Engineer: The target is a DUF4318 domain-containing protein from Clostridium: MARKCFFIDLDDMPKTDEDICLEVERYCGKNNLPFNFVKKTSPVIAKIKDNNYEITKKYENGRFLNRWILSCKAVN
The starting nanobody, numbered sequentially, is: QVQLVESGGGSVQPGESLRLSCQASGRIFRLDDMAWYRQAPGKQRELVARIDSGGRTDYGDSAWGRFTISRDNTRNTVYLQMTSLNVEDTAVYYCNGVIVDRSSPGVYFEYWGRGTQVTVSS

Analyst: All structures and binding effects here are a model's predictions, plausible guesses rather than measurements.

Engineer: What does Arg56Trp do in the binder's CDR2?

Analyst: Predicted affinity stays about the same. Arg56 has no stable contact, while tryptophan rests against the target's loop residues Gly62 and Arg63. That brings no clear benefit, so the starting design remains the parent, the best so far.

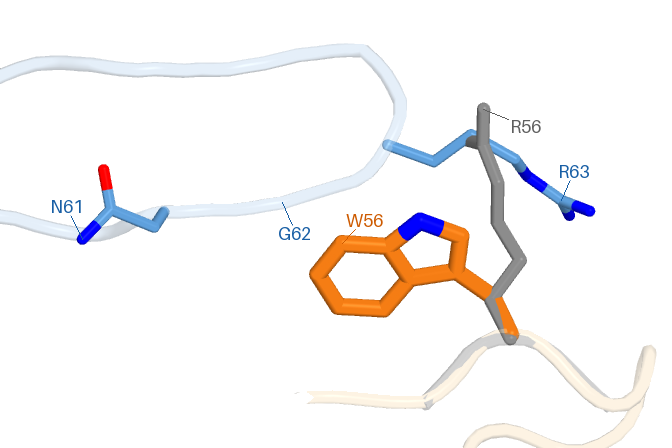
Arg56Trp near target Asn61, Gly62 and Arg63, with the old binder overlaid on the new pose (old side chain gray, new orange, target blue). In every panel, a dashed line is a polar contact in that particular model; a bond that most other predictions lack is treated as absent in the text.

Engineer: And Tyr111Thr, in CDR3?

Analyst: It is expected to reduce affinity. Tyr111 lies against the target's Met1 and Ala2, and with threonine the binder has no reliable placement. The smaller side chain may cover that end of the target poorly.

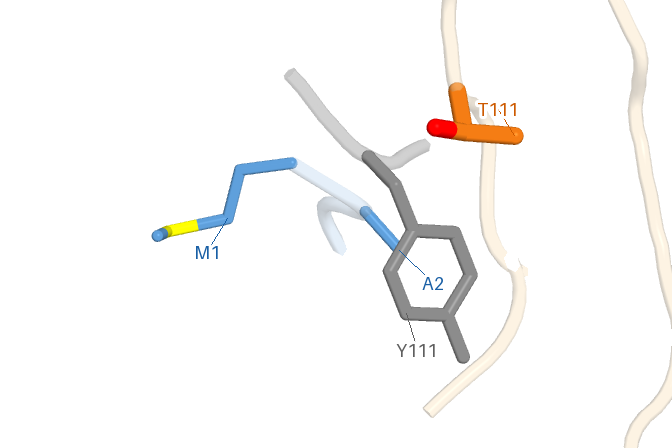
Tyr111Thr beside target Met1 and Ala2.

Engineer: How about Arg50Lys, in CDR2?

Analyst: Little change in affinity is expected. Neither side chain holds a steady contact. Elsewhere, the binder's Phe109 reaches target Ala2, while its Arg56 nears the similarly charged target Arg63. The parent stays.

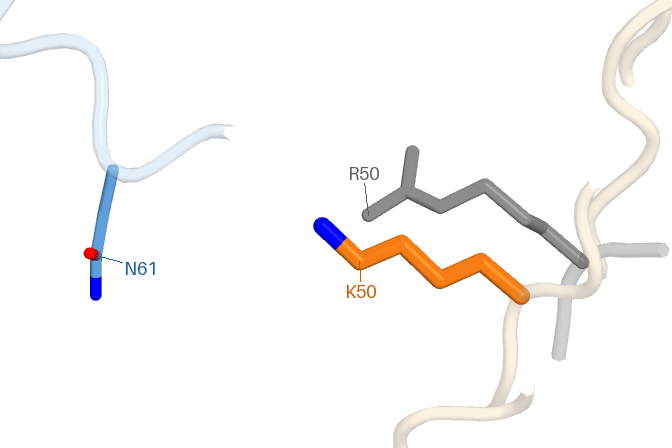
Arg50Lys near target Asn61.

Engineer: Suppose Asp33Leu in CDR1 comes with Phe109Gly and Tyr111Arg in CDR3.

Analyst: Together they are expected to reduce affinity sharply. In the parent, Asp33 only grazes target Arg63, but Phe109 leans on Lys4 and Tyr111 on Met1 and Ala2. The variant's pose is uncertain. Losing two aromatic rings is a plausible cause, though no single mutation can be blamed.

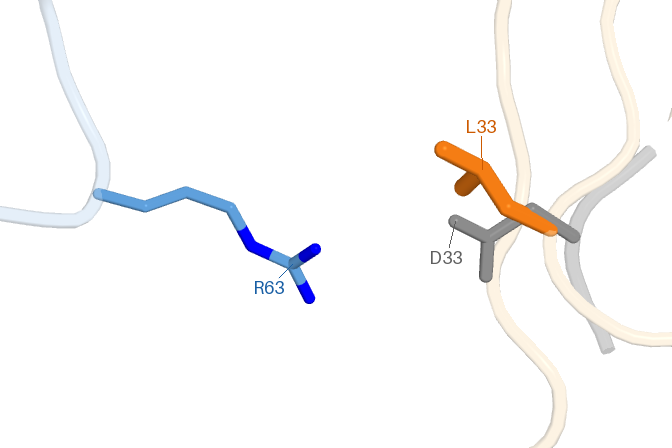
Asp33Leu near target Arg63, with the variant overlaid on the earlier pose.

Engineer: What about Tyr108Met with Tyr111Leu?

Analyst: The pair is expected to reduce affinity. Tyr108, also in CDR3, forms a backbone hydrogen bond with target Cys5 and sits against Cys5 and Phe7. No dependable pose emerges with both tyrosines replaced, perhaps because greasy side chains alone cannot reproduce their flat rings.

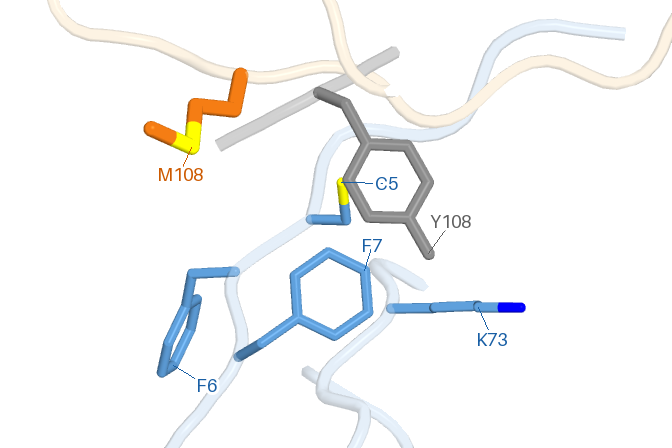
Tyr108Met with target Cys5, Phe6, Phe7 and Lys73.

Engineer: What happens with Phe109Asp?

Analyst: Expect it to reduce affinity. Aspartate could in principle pair with target Lys4, but the model finds no convincing complex. Phenylalanine probably contributes by lying along that lysine's hydrocarbon stem, which a short acid does poorly.

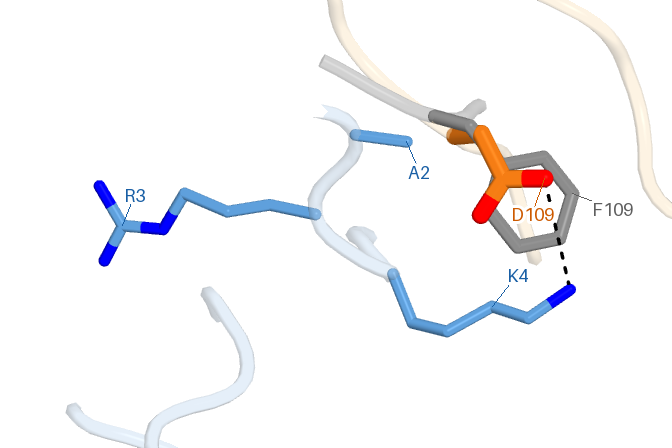
Phe109Asp beside target Ala2, Arg3 and Lys4.

Engineer: And the opposite charge, Phe109Arg?

Analyst: That is expected to reduce affinity greatly. The ring on target Lys4 is gone and the pose is again unresolved. Placing a positive charge near Arg3 and Lys4 may add repulsion.

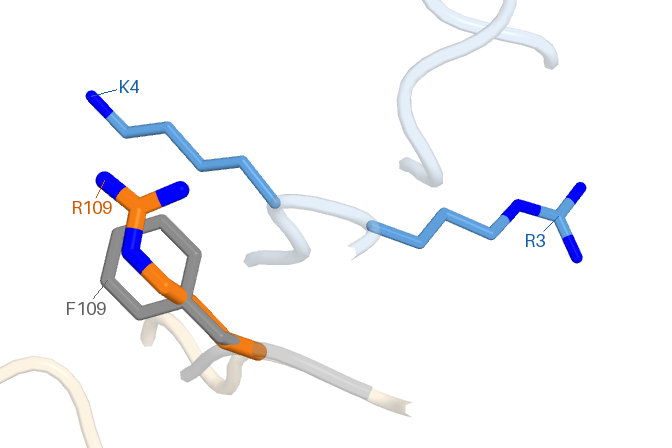
Phe109Arg near target Arg3 and Lys4, with the variant overlaid on the earlier pose.

Engineer: What does Tyr108Phe do?

Analyst: It too is expected to reduce affinity. Only the hydroxyl is removed, yet the arrangement against target Cys5 and Phe7 becomes uncertain. Tyrosine's hydrogen bond there uses its backbone, so the contacts don't explain this.

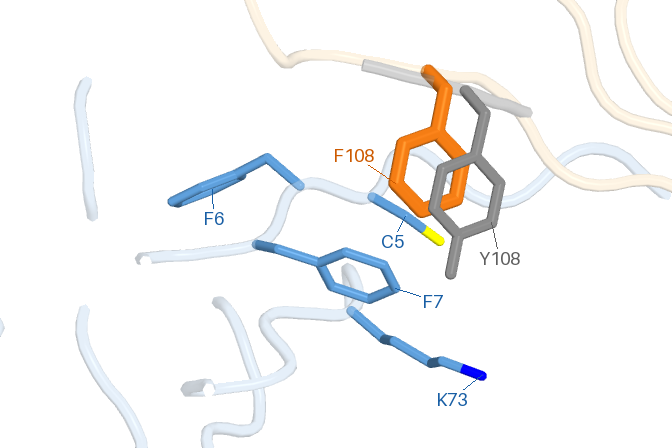
Tyr108Phe with target Cys5, Phe6, Phe7 and Lys73.

Engineer: How do Gly106Gln and Tyr111Arg fare together in CDR3?

Analyst: They are expected to reduce affinity substantially. Gly106 just brushes target Cys5, Phe6 and Phe7, and the variant cannot be placed with confidence. Both combinations containing Tyr111Arg fare badly, which casts suspicion on it without isolating it.

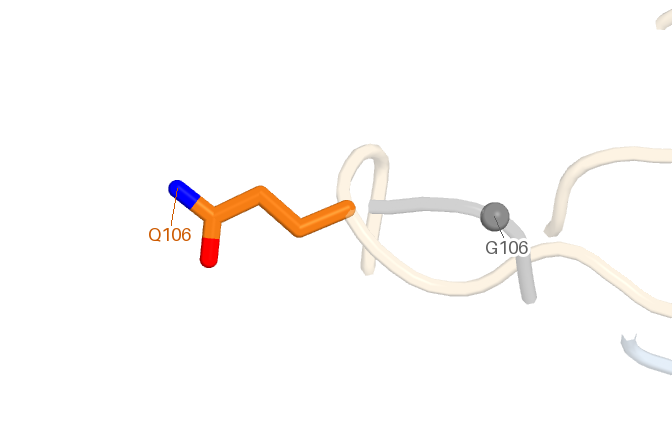
Gly106Gln, with the variant overlaid on the earlier pose and no target residue close enough to draw.

Engineer: And Tyr108Asn with Tyr111Phe?

Analyst: This combination is expected to reduce affinity, and its pose is unreliable. Asparagine lacks the ring that meets target Cys5 and Phe7, which could be reason enough. Whether phenylalanine can serve against Met1 and Ala2 remains open.

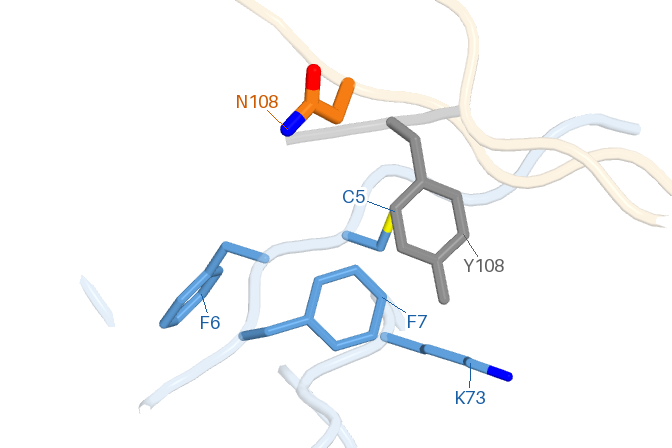
Tyr108Asn with target Cys5, Phe6, Phe7 and Lys73.

Engineer: What comes of Asp33Glu plus Gly106Pro?

Analyst: Affinity is predicted to hold roughly level. Glu33 loses the faint touch on target Arg63, and Pro106 only skims Phe6. The neighboring Pro105 now settles against target Tyr27, Asn31 and Leu33, but without net gain, so neither mutation is kept.

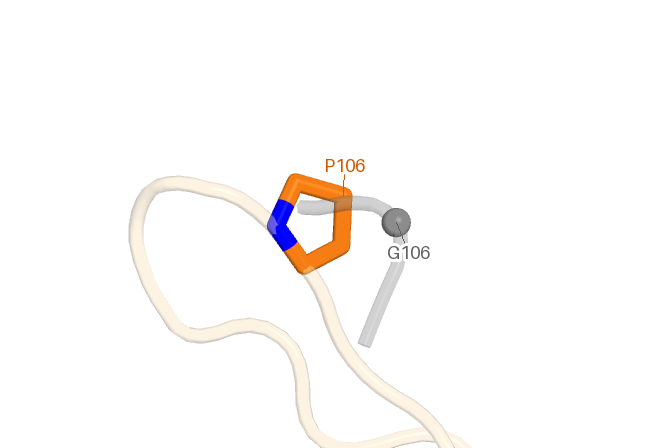
Gly106Pro, with the old binder overlaid on the new pose and no target residue near enough to show.

Engineer: What about Phe109Val?

Analyst: Valine is expected to reduce affinity, and leaves the binding geometry in doubt. It is hydrophobic but short, which suggests that covering target Lys4 from this position takes a broad side chain.

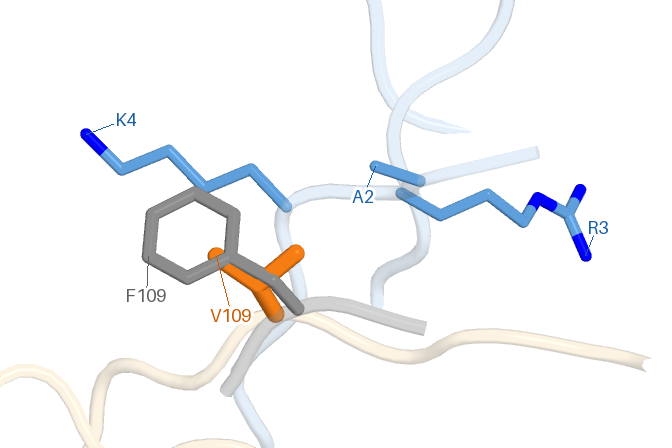
Phe109Val beside target Ala2, Arg3 and Lys4.

Engineer: And Gly106Val?

Analyst: The mutation is expected to reduce affinity. Glycine's light contact with target residues 5 to 7 gives way to no trustworthy pose. Valine branches right beside the backbone, which may suit this part of CDR3 poorly.

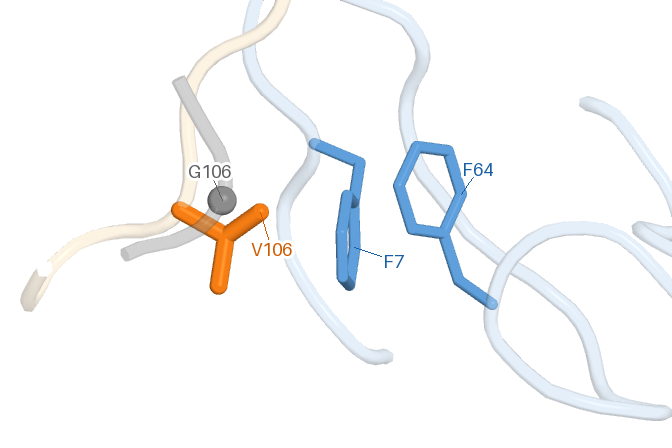
Gly106Val near target Phe7 and Phe64.

Engineer: Does Asp52Gln matter, in CDR2?

Analyst: Predicted affinity barely moves. Neither residue engages the target consistently, so removing the charge appears to cost little here. The parent is still the starting design.

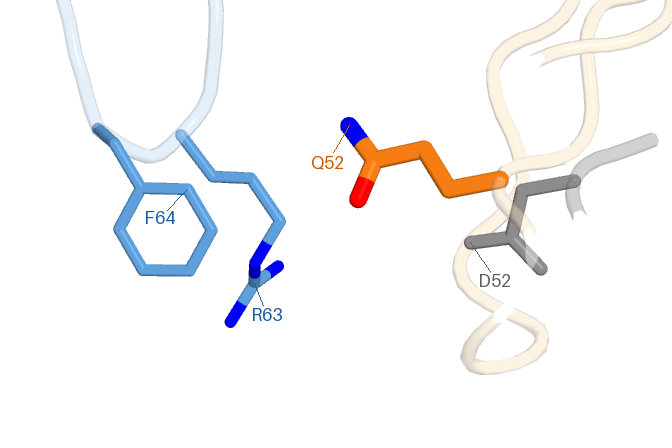
Asp52Gln near target Arg63 and Phe64.

Engineer: What do Val107Trp and Phe109Trp do in CDR3?

Analyst: They are expected to enhance affinity, and this variant becomes the parent. Val107 and Phe109 each contact only target Lys4. Trp107 extends to Phe6 and Tyr53 as well, while Trp109 spans Ala2, Arg3 and Lys4. The broad indole rings probably bury more surface, both aromatic rings and the stems of basic side chains. The credit belongs to the pair.

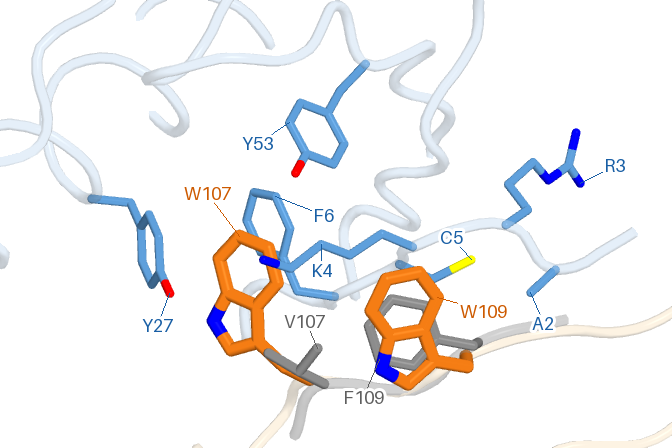
Val107Trp and Phe109Trp among target Ala2, Arg3, Lys4, Cys5, Phe6, Tyr27 and Tyr53.

Engineer: On that parent, how does Gly106Asn fare?

Analyst: It is expected to enhance affinity and is carried forward. In this parent, Gly106 already shares a backbone hydrogen bond with target Phe7. Asparagine keeps it, nestles against Phe7, and adds hydrogen bonds to that residue's backbone and to Tyr27 in a target helix. A short amide seems well matched to these partners, although the earlier substitutions here had a different parent.

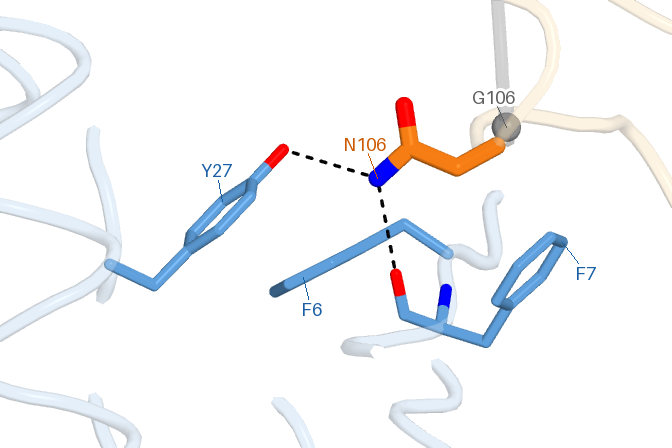
Gly106Asn with target Phe6, Phe7 and Tyr27.

Engineer: What about Phe29Ser in CDR1, together with Arg50Lys and Arg56Trp?

Analyst: The three are expected to enhance affinity, and all enter the parent. Position 29 has no lasting contact either way. Lys50 preserves what Arg50 makes by this stage, a salt bridge to target Glu60 and a hydrogen bond to the Asn61 backbone. Trp56 lies across Asn61, Gly62 and Arg63, where arginine had no firm hold. The binder's Asp52 also gains a salt bridge to Arg63, and its Asp58 a hydrogen bond to Asn61.

Both CDR2 mutations were neutral alone in the starting design. They may pay off once CDR3 is better anchored, but this trial cannot separate the three.

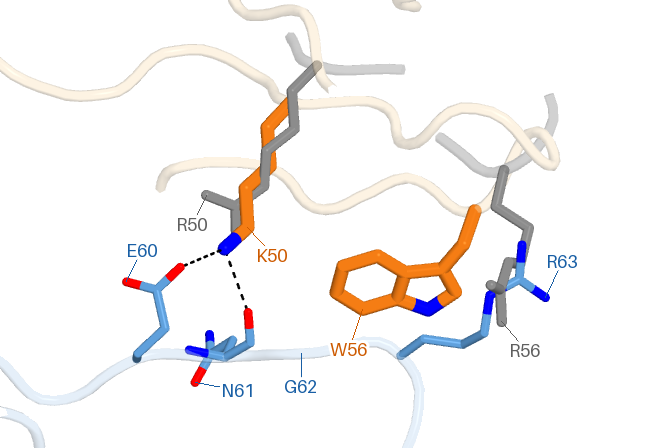
Arg56Trp and Arg50Lys with target Glu60, Asn61, Gly62 and Arg63.

Engineer: What does Tyr111Asp do there?

Analyst: It is expected to reduce affinity severely, so tyrosine stays. Aspartate retains the contact with target Ala2 and even hydrogen-bonds to its backbone. Over in CDR2, however, Lys50 loses both its interactions and Asp52 loses Arg63. Tyrosine may help set the orientation of the whole binder.

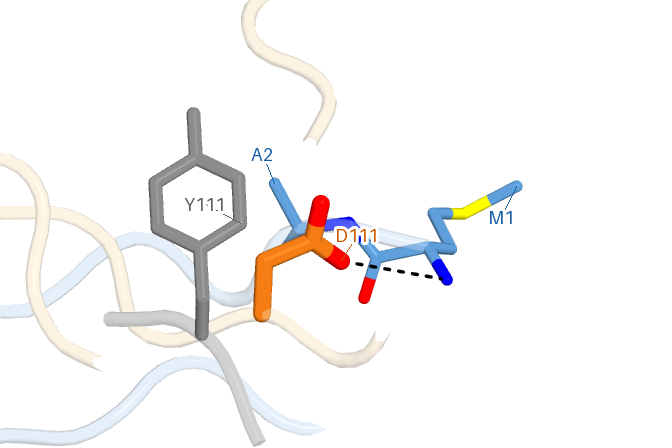
Tyr111Asp beside target Met1 and Ala2.

Engineer: And Asp52Ser with Asp58Glu?

Analyst: These are expected to reduce affinity and are not kept. Serine gives up the salt bridge to target Arg63. Glu58 still hydrogen-bonds to Asn61 and presses against it, but brings its negative charge close to Glu60. The binder's Lys50 also loses its bond to the Asn61 backbone. Any of these could contribute.

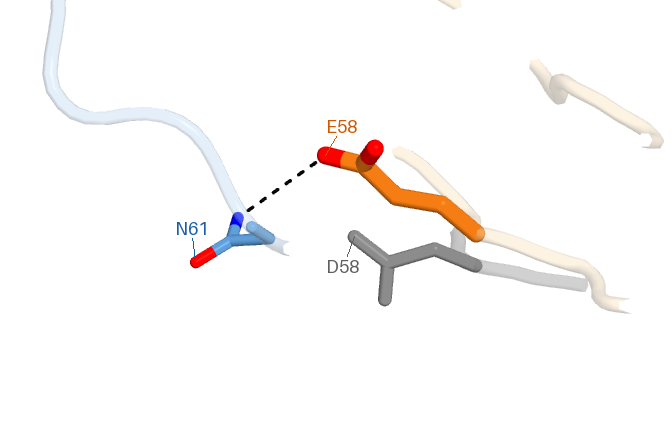
Asp58Glu beside target Asn61.

Engineer: Which design is best overall?

Analyst: The one carrying Phe29Ser, Arg50Lys, Arg56Trp, Gly106Asn, Val107Trp and Phe109Trp. It is expected to enhance affinity greatly over the start, and its modelled interface is confident: QVQLVESGGGSVQPGESLRLSCQASGRISRLDDMAWYRQAPGKQRELVAKIDSGGWTDYGDSAWGRFTISRDNTRNTVYLQMTSLNVEDTAVYYCNGVIVDRSSPNWYWEYWGRGTQVTVSS

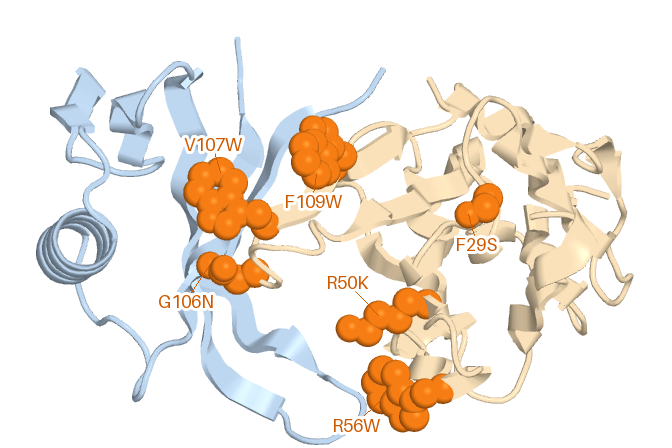
The whole final complex, with the target pale blue, the binder pale orange and side chains that differ from the start as orange spheres.

Engineer: So what does this target want from a binder?

Analyst: The predictions favor a CDR3 running along the target's first strand, with backbone hydrogen bonds from Asn106 to Phe7, Tyr108 to Cys5 and Glu110 to Arg3. Position 106 suits a short amide that also reaches target Tyr27. Large aromatics are preferred beside it, with tryptophans at 107 and 109 around Lys4, and tyrosines at 108 against Cys5 to Phe7 and at 111 against Ala2. Glu110, never varied, forms salt bridges with Arg3 and Lys73.

In CDR2, they favor complementing the target's residues 60 to 63, with a positive charge at 50 for Glu60, aspartates at 52 for Arg63 and at 58 for Asn61, and tryptophan at 56 across the loop. They argue against small or charged residues at 109 and 111, valine at 106, replacing Tyr108 even with phenylalanine, and trading away the two CDR2 aspartates together.